Q: How does a small helical protein grip a surface where acidic side chains, which are costly to strip of water, lie among exposed hydrophobic ones? That is the problem at this site on invasion associated locus B (IalB) protein from Devosia.

The target sequence is: MRRALLIAAFCLVASSAQAAWQFSDVSDEDGEAYKGWAVDVSGELEAQIFCDDWFPDAMDITIYTAEKYDAKASYPESGVMKVRIDDRKSVEVTAFYDEHEGELLVYTSSLEAEGVDEVLLAMARANSSIGFSFEGRDWRFPAENVFDVIEKMANACPTESNTP

The starting minibinder is: PSRRLFKRRLRGLGRLASPESSSGDFLEAFREFLRGLRRGDEEAAERAARRFSPRNERYARRLLKPYRRWKRDPFDDRSRR

In silico complex, binder last:
Amino acid sequence: MRRALLIAAFCLVASSAQAAWQFSDVSDEDGEAYKGWAVDVSGELEAQIFCDDWFPDAMDITIYTAEKYDAKASYPESGVMKVRIDDRKSVEVTAFYDEHEGELLVYTSSLEAEGVDEVLLAMARANSSIGFSFEGRDWRFPAENVFDVIEKMANACPTESNTP
Amino acid sequence: PSRRLFKRRLRGLGRLASPESSSGDFLEAFREFLRGLRRGDEEAAERAARRFSPRNERYARRLLKPYRRWKRDPFDDRSRR
């Protein structure tokens, strides 16, 4: 009981930084991988930037929507996502639906779309908030620590020039 | 880490397509690539990948890394133990 409470308290302390962007090295025996992520104010949504050494130069931005994936729904193959910086500047990028463990995801990837680099640069300049709009859905994340996290991603993420 | 995005990468590869995008040749080669992966037939998947553009072939070959390590069908839940 007491050891479980201490472990839970330690996990809760680590979780207290969820309102700010975090950098995680998620490498394993299958290869290098890194993520930058933030949770929204409700604690239910997550925005994630991801890269790995299997697809150098590819970076994904994924929104975990907390919405159930509906296999009977007719999701469009792609659409335009608007990324709003501090509720003012907006950049656009092609985005796609995905599913993970029954959750509806929305993502974009530099492998599949133009302009992801511009989105990341715009996000890095955010001071208060980063919003995403896609097909009637609207999500909002903090900007705290986002520059540091994107800088760490840029330094850690594999590129074709660094991969055999 | 890359395993959880495997299906996403396959869809992306087929969607952004090759210089031969939307052609019957690419679609057939891509179906053969997927069939090889599902059967655990690396040689068949590799033969199919050689029919892609050079960029798409390079990415498809990177998807063969999980096959060599997993030694099972990456799409079959029954092989997850």

A: Every structure and effect described here is a prediction, with no binding measurement behind it. At the start, the binder's helix 1 pairs arginines with target D30, D60, D98 and E112, while helix 4 rests against the target loop carrying W54, F55 and P56. Each round makes swaps in the incumbent, the best design so far, and is judged against it.

Q: What happens with Y59→N and R62→L in helix 4?

A: Predicted affinity decreases, and the starting design stays. Binder Y59 lies against target F55 and L111, while R62 meets target P56 and forms a salt bridge with E160. The variant cannot be placed reliably, so the loss of a ring and a charge is only a plausible explanation.

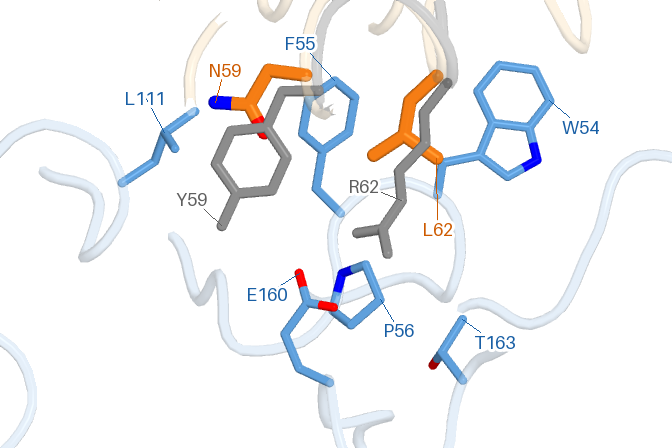
R62→L and Y59→N overlaid on the earlier pose near target F55, P56, L111 and E160, with old side chains gray, new ones orange and target residues blue. Dashes in these pictures mark polar contacts in a single prediction; the discussion ignores those that don't recur across predictions.

Q: And P1→M, R62→Y and P66→A?

A: This trio scores above the start and becomes the incumbent. At the binder's N-terminus, M1 trades proline's contact with target A33 for W54 and F55. Binder Y62 replaces the salt bridge to target E160 with a hydrogen bond and lies against F55 and P56, while A66 reaches target F55 as well as W54. Salt bridges also appear from binder R4 to target D98 and binder R55 to target E114. Fuller coverage of the aromatic loop may explain the gain, though no swap can be credited alone.

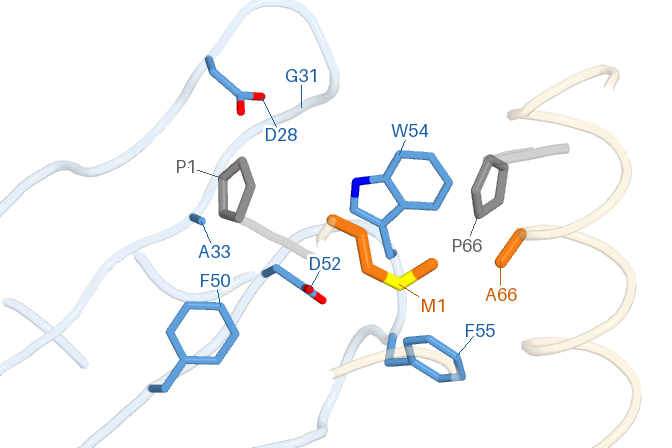
P1→M and P66→A beside target A33, W54 and F55.

Q: What about F26→D, in helix 2?

A: Predicted affinity increases greatly, and the swap is carried forward. Neither residue has a lasting contact with the target. Elsewhere, binder R69 gains a hydrogen bond to the backbone of target D53, while Y62 and A66 lose their packing against target E160 and W54, respectively. These shifts do not explain so large a gain; an effect on the binder's own shape is possible.

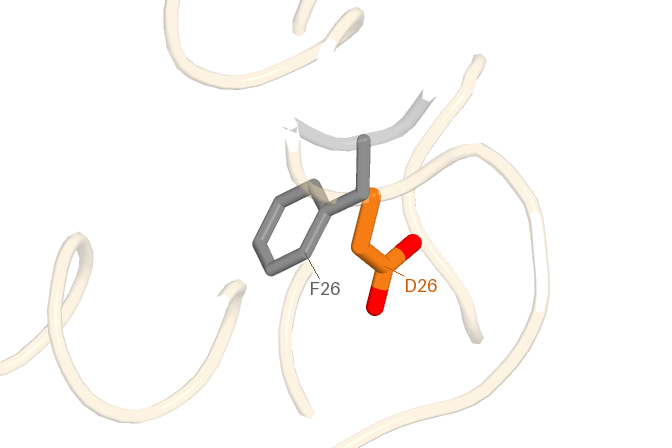
F26→D, with no target residue near enough to draw.

Q: How does R80→Y fare, in the binder's tail?

A: It is predicted to be neutral, so R80 remains. Neither side chain engages the target steadily, which fits the result.

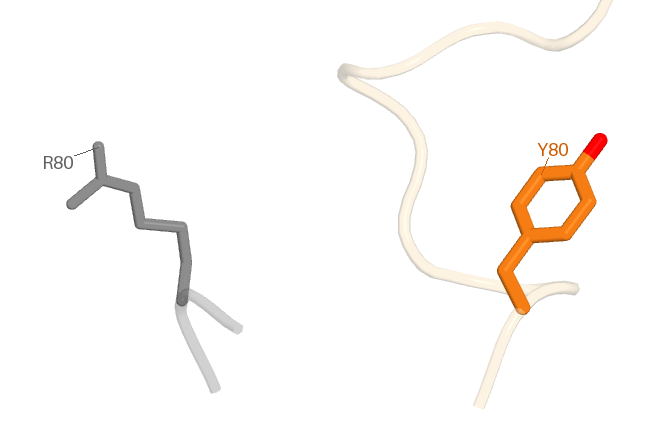
R80→Y, with the old binder overlaid on the new pose and no target residue in range.

Q: What do R4→Q and G12→D do in helix 1?

A: They are predicted to be strongly deleterious and are dropped. In the incumbent, R4 pairs with target D98 and both hydrogen-bonds to and leans on H100, while G12 grazes target E112. No dependable binding arrangement emerges for the variant. Removing a positive charge and adding a negative one near these acids could each contribute.

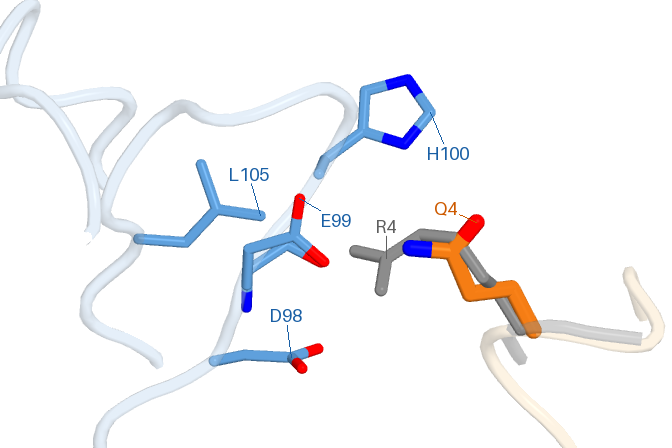
R4→Q overlaid on the earlier pose, near target D98, H100 and L105.

Q: And R69→F in helix 4?

A: It scores about level with the incumbent, which stays. Binder R69 hydrogen-bonds to the backbone of target D30 and D53, forms a salt bridge with D53 and rests on W54. Phenylalanine only packs, against D30 and W54. Nearby, target W54 exchanges binder W70 for K65 and A66, target F55 exchanges binder A66 for Y59, and binder R58 loses its salt bridge to target D57. The new packing may offset the lost polar bonds.

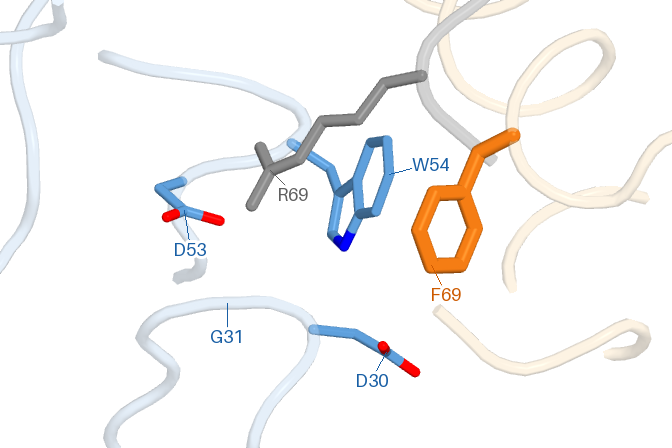
R69→F beside target D30, D53 and W54.

Q: What comes of R4→F with S18→R?

A: The pair is predicted to stabilize the complex and gives the new incumbent. Binder F4 gives up arginine's polar bonds but lays its ring against target D98, H100 and L105. In a binder loop, S18 has no stable partner, whereas R18 reaches target E77 for a salt bridge. Binder R9 also gains a hydrogen bond to target S109. Either swap, or both, could be responsible.

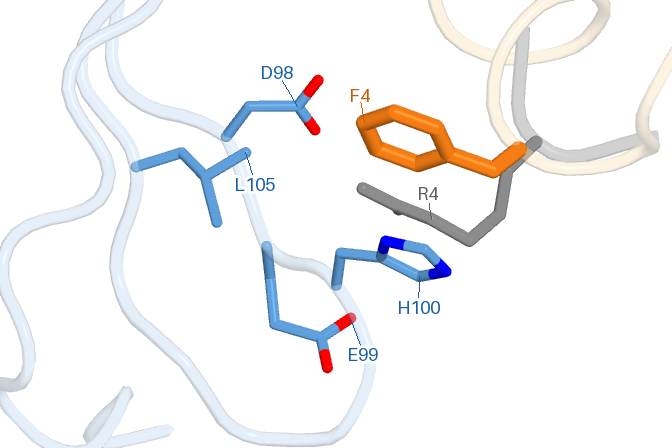
R4→F beside target D98, H100 and L105.

Q: How about F4→L, R8→K and A66→L?

A: Predicted affinity decreases sharply, and none is kept. Besides changing the F4 ring and the small A66 against target F55, this replaces binder R8, which bridges target D60 and D98, hydrogen-bonds to T62 and lies on Y107. Lysine keeps the charge but lacks arginine's flat, branched hydrogen-bonding group. That may matter, but the variant's placement is too uncertain to tell.

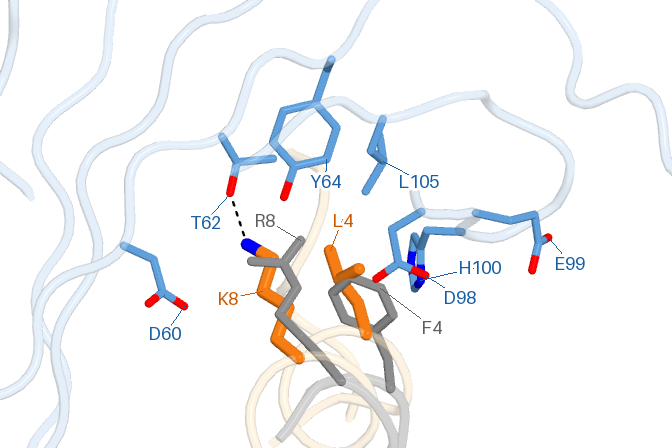
R8→K and F4→L near target D60, T62, D98, H100 and L105.

Q: And L5→H, Y59→H and Y62→F?

A: The variant scores far below the incumbent and is set aside. Its packing partners persist: target F50 for binder position 5, L111 for 59, and F55 and P56 for 62. However, F62 lacks the hydroxyl that bonds to target E160, and binder R9 and R15 lose hydrogen bonds to target S109 and Y107, although A66 regains target W54. The lost bonds and the more polar histidines on hydrophobic patches are both possible causes.

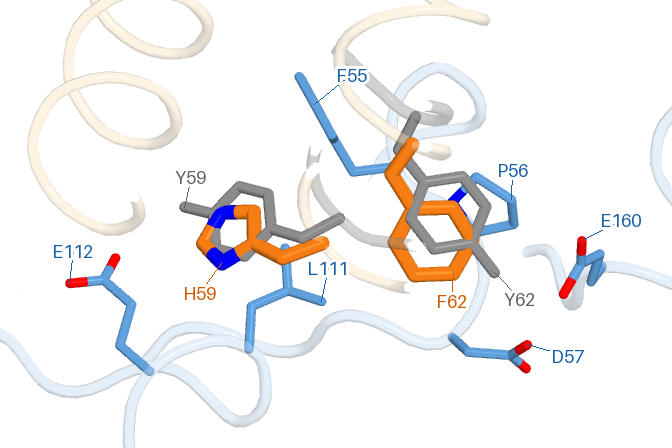
Y62→F and Y59→H near target F55, P56, L111 and E160.

Q: What follows from L5→Y, Y59→K and R69→E?

A: Together they are predicted to destabilize the complex severely, leaving no trustworthy pose, so the incumbent holds. Tyrosine may fit poorly against target F50, lysine brings charge to target L111, and glutamate may repel target D53, the former partner of R69. Their effects cannot be separated.

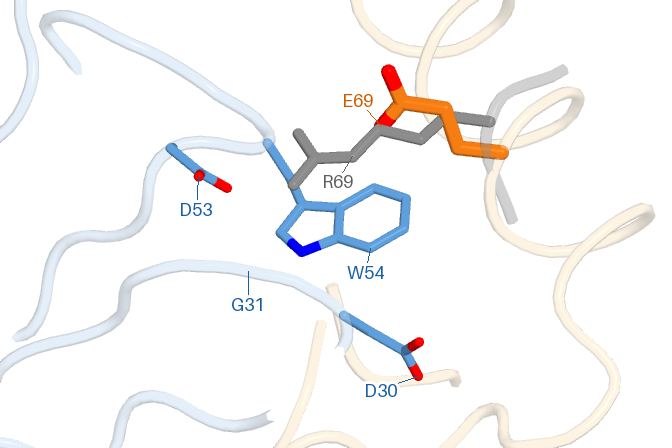
R69→E overlaid on the earlier pose, near target D30, D53 and W54.

Q: What does R69→F do now that the binder carries F4 and R18?

A: Predicted affinity is again essentially unchanged, and R69 stays. The ring packs against target D30 and W54 in place of arginine's polar bonds, and the neighbors shift as before.

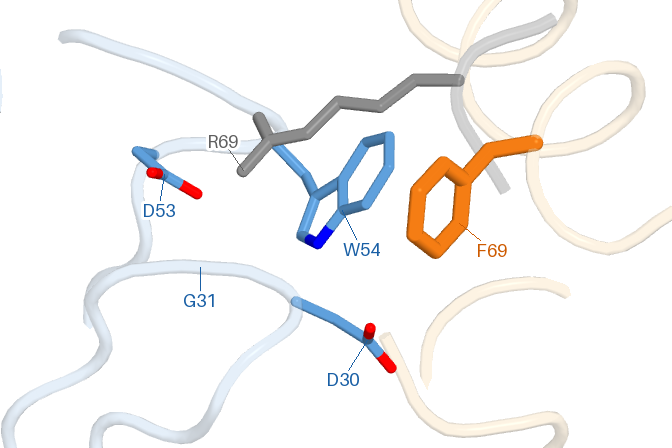
R69→F with target D30, G31, D53 and W54.

Q: And R9→Y, R15→I and R69→Y?

A: This set is predicted to be highly deleterious and is discarded, with no reliable picture of its contacts. In the incumbent, R9 pairs with target D60, bonds to S109 and lies along F55 and L111. Binder R15 pairs with target E112, bonds to Y107 and touches E77 and F96. Since position 69 tolerates phenylalanine, the helix 1 swaps are the likelier cause, although that is an inference.

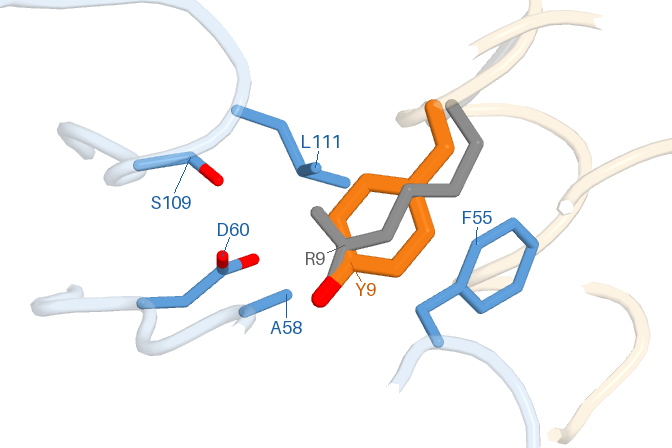
R9→Y overlaid on the earlier pose, near target F55, D60, S109 and L111.

Q: What about L16→Y alone, in helix 1?

A: It scores far below the incumbent, so leucine stays. Binder L16 only brushes target L111 and E112. Tyrosine packs against E112 and hydrogen-bonds to its backbone, while binder R58 loses its salt bridge to target D57. That bridge also disappears in the neutral R69→F rounds, so the contacts do not account for the drop.

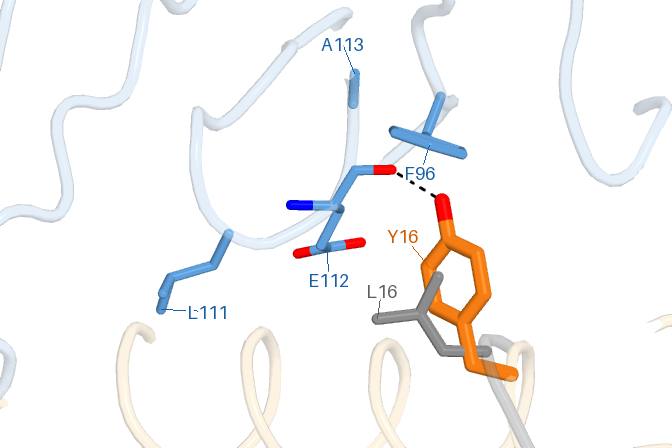
L16→Y beside target F96, L111 and E112.

Q: How do R9→Q, Y59→N and Y62→M turn out?

A: Predicted affinity decreases steeply, and the incumbent is unchanged. The variant has no well-defined position on the target. Glutamine cannot supply R9's charge to target D60, and the other swaps remove the rings facing target L111, F55 and P56, along with the hydroxyl for E160. Any of these losses could matter.

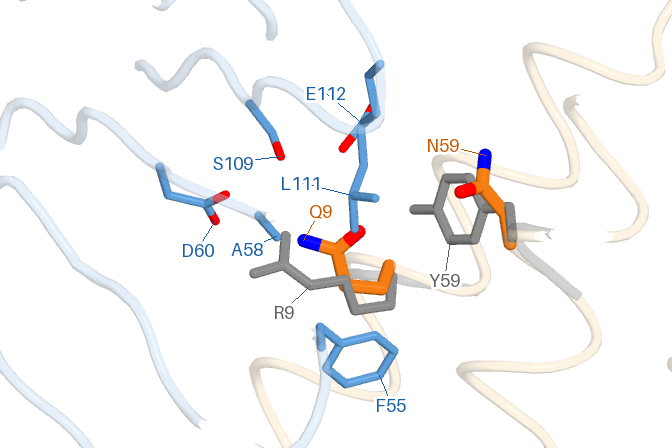
R9→Q and Y59→N overlaid on the earlier pose, near target F55, D60, S109 and L111.

Q: And F4→L with L16→I?

A: They are predicted to destabilize the complex greatly and are not adopted. Binder L4 keeps target H100 but loses D98 and L105, and neighboring L5 comes away from target F50. Binder I16 still skims target L111, but no longer E112. Leucine may be too small to replace the ring, though position 16 is also sensitive and could share the blame.

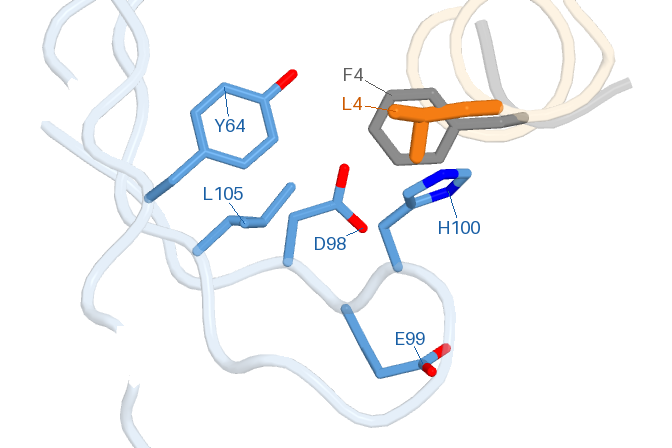
F4→L beside target D98, H100 and L105.

Q: Which design is best overall?

A: The one carrying P1→M, R4→F, S18→R, F26→D, R62→Y and P66→A. It scores far above the start, and its interface is predicted with confidence.

Its sequence is: MSRFLFKRRLRGLGRLARPESSSGDDLEAFREFLRGLRRGDEEAAERAARRFSPRNERYARYLLKAYRRWKRDPFDDRSRR

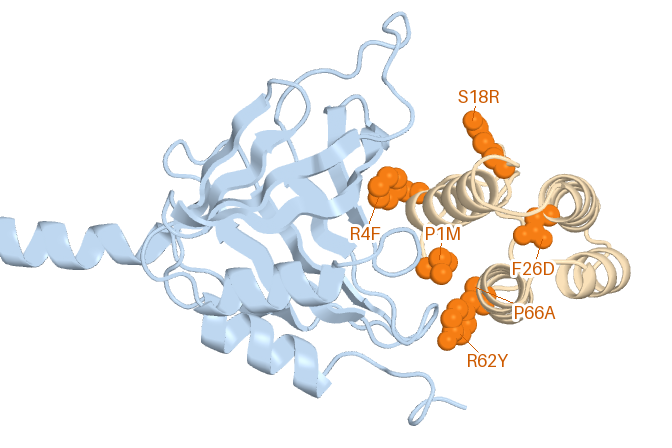
The final complex, with the target pale blue, the binder pale orange and side chains that differ from the start as orange spheres.

Q: So what does this target want from a binder?

A: The predictions favor arginines facing its acids: binder R8, R9 and R11 at target D60 and D98, R15 at target E112, and R18 at target E77. They also favor hydrophobic cover, with binder F4 against target H100 and L105, L5 on target F50, Y59 on target L111, and binder M1, Y62, L63, A66 and W70 around target W54 and F55. Most of these preferences rest on grouped swaps or on contacts alone. Single swaps support aspartate over phenylalanine at binder position 26, and either arginine or phenylalanine at 69.

The predictions disfavor tyrosine at binder position 16. They also weigh against combinations that replace binder R8, R9 or R15, shrink F4, put more polar residues at 5 and 59, or point new acids at the target's own.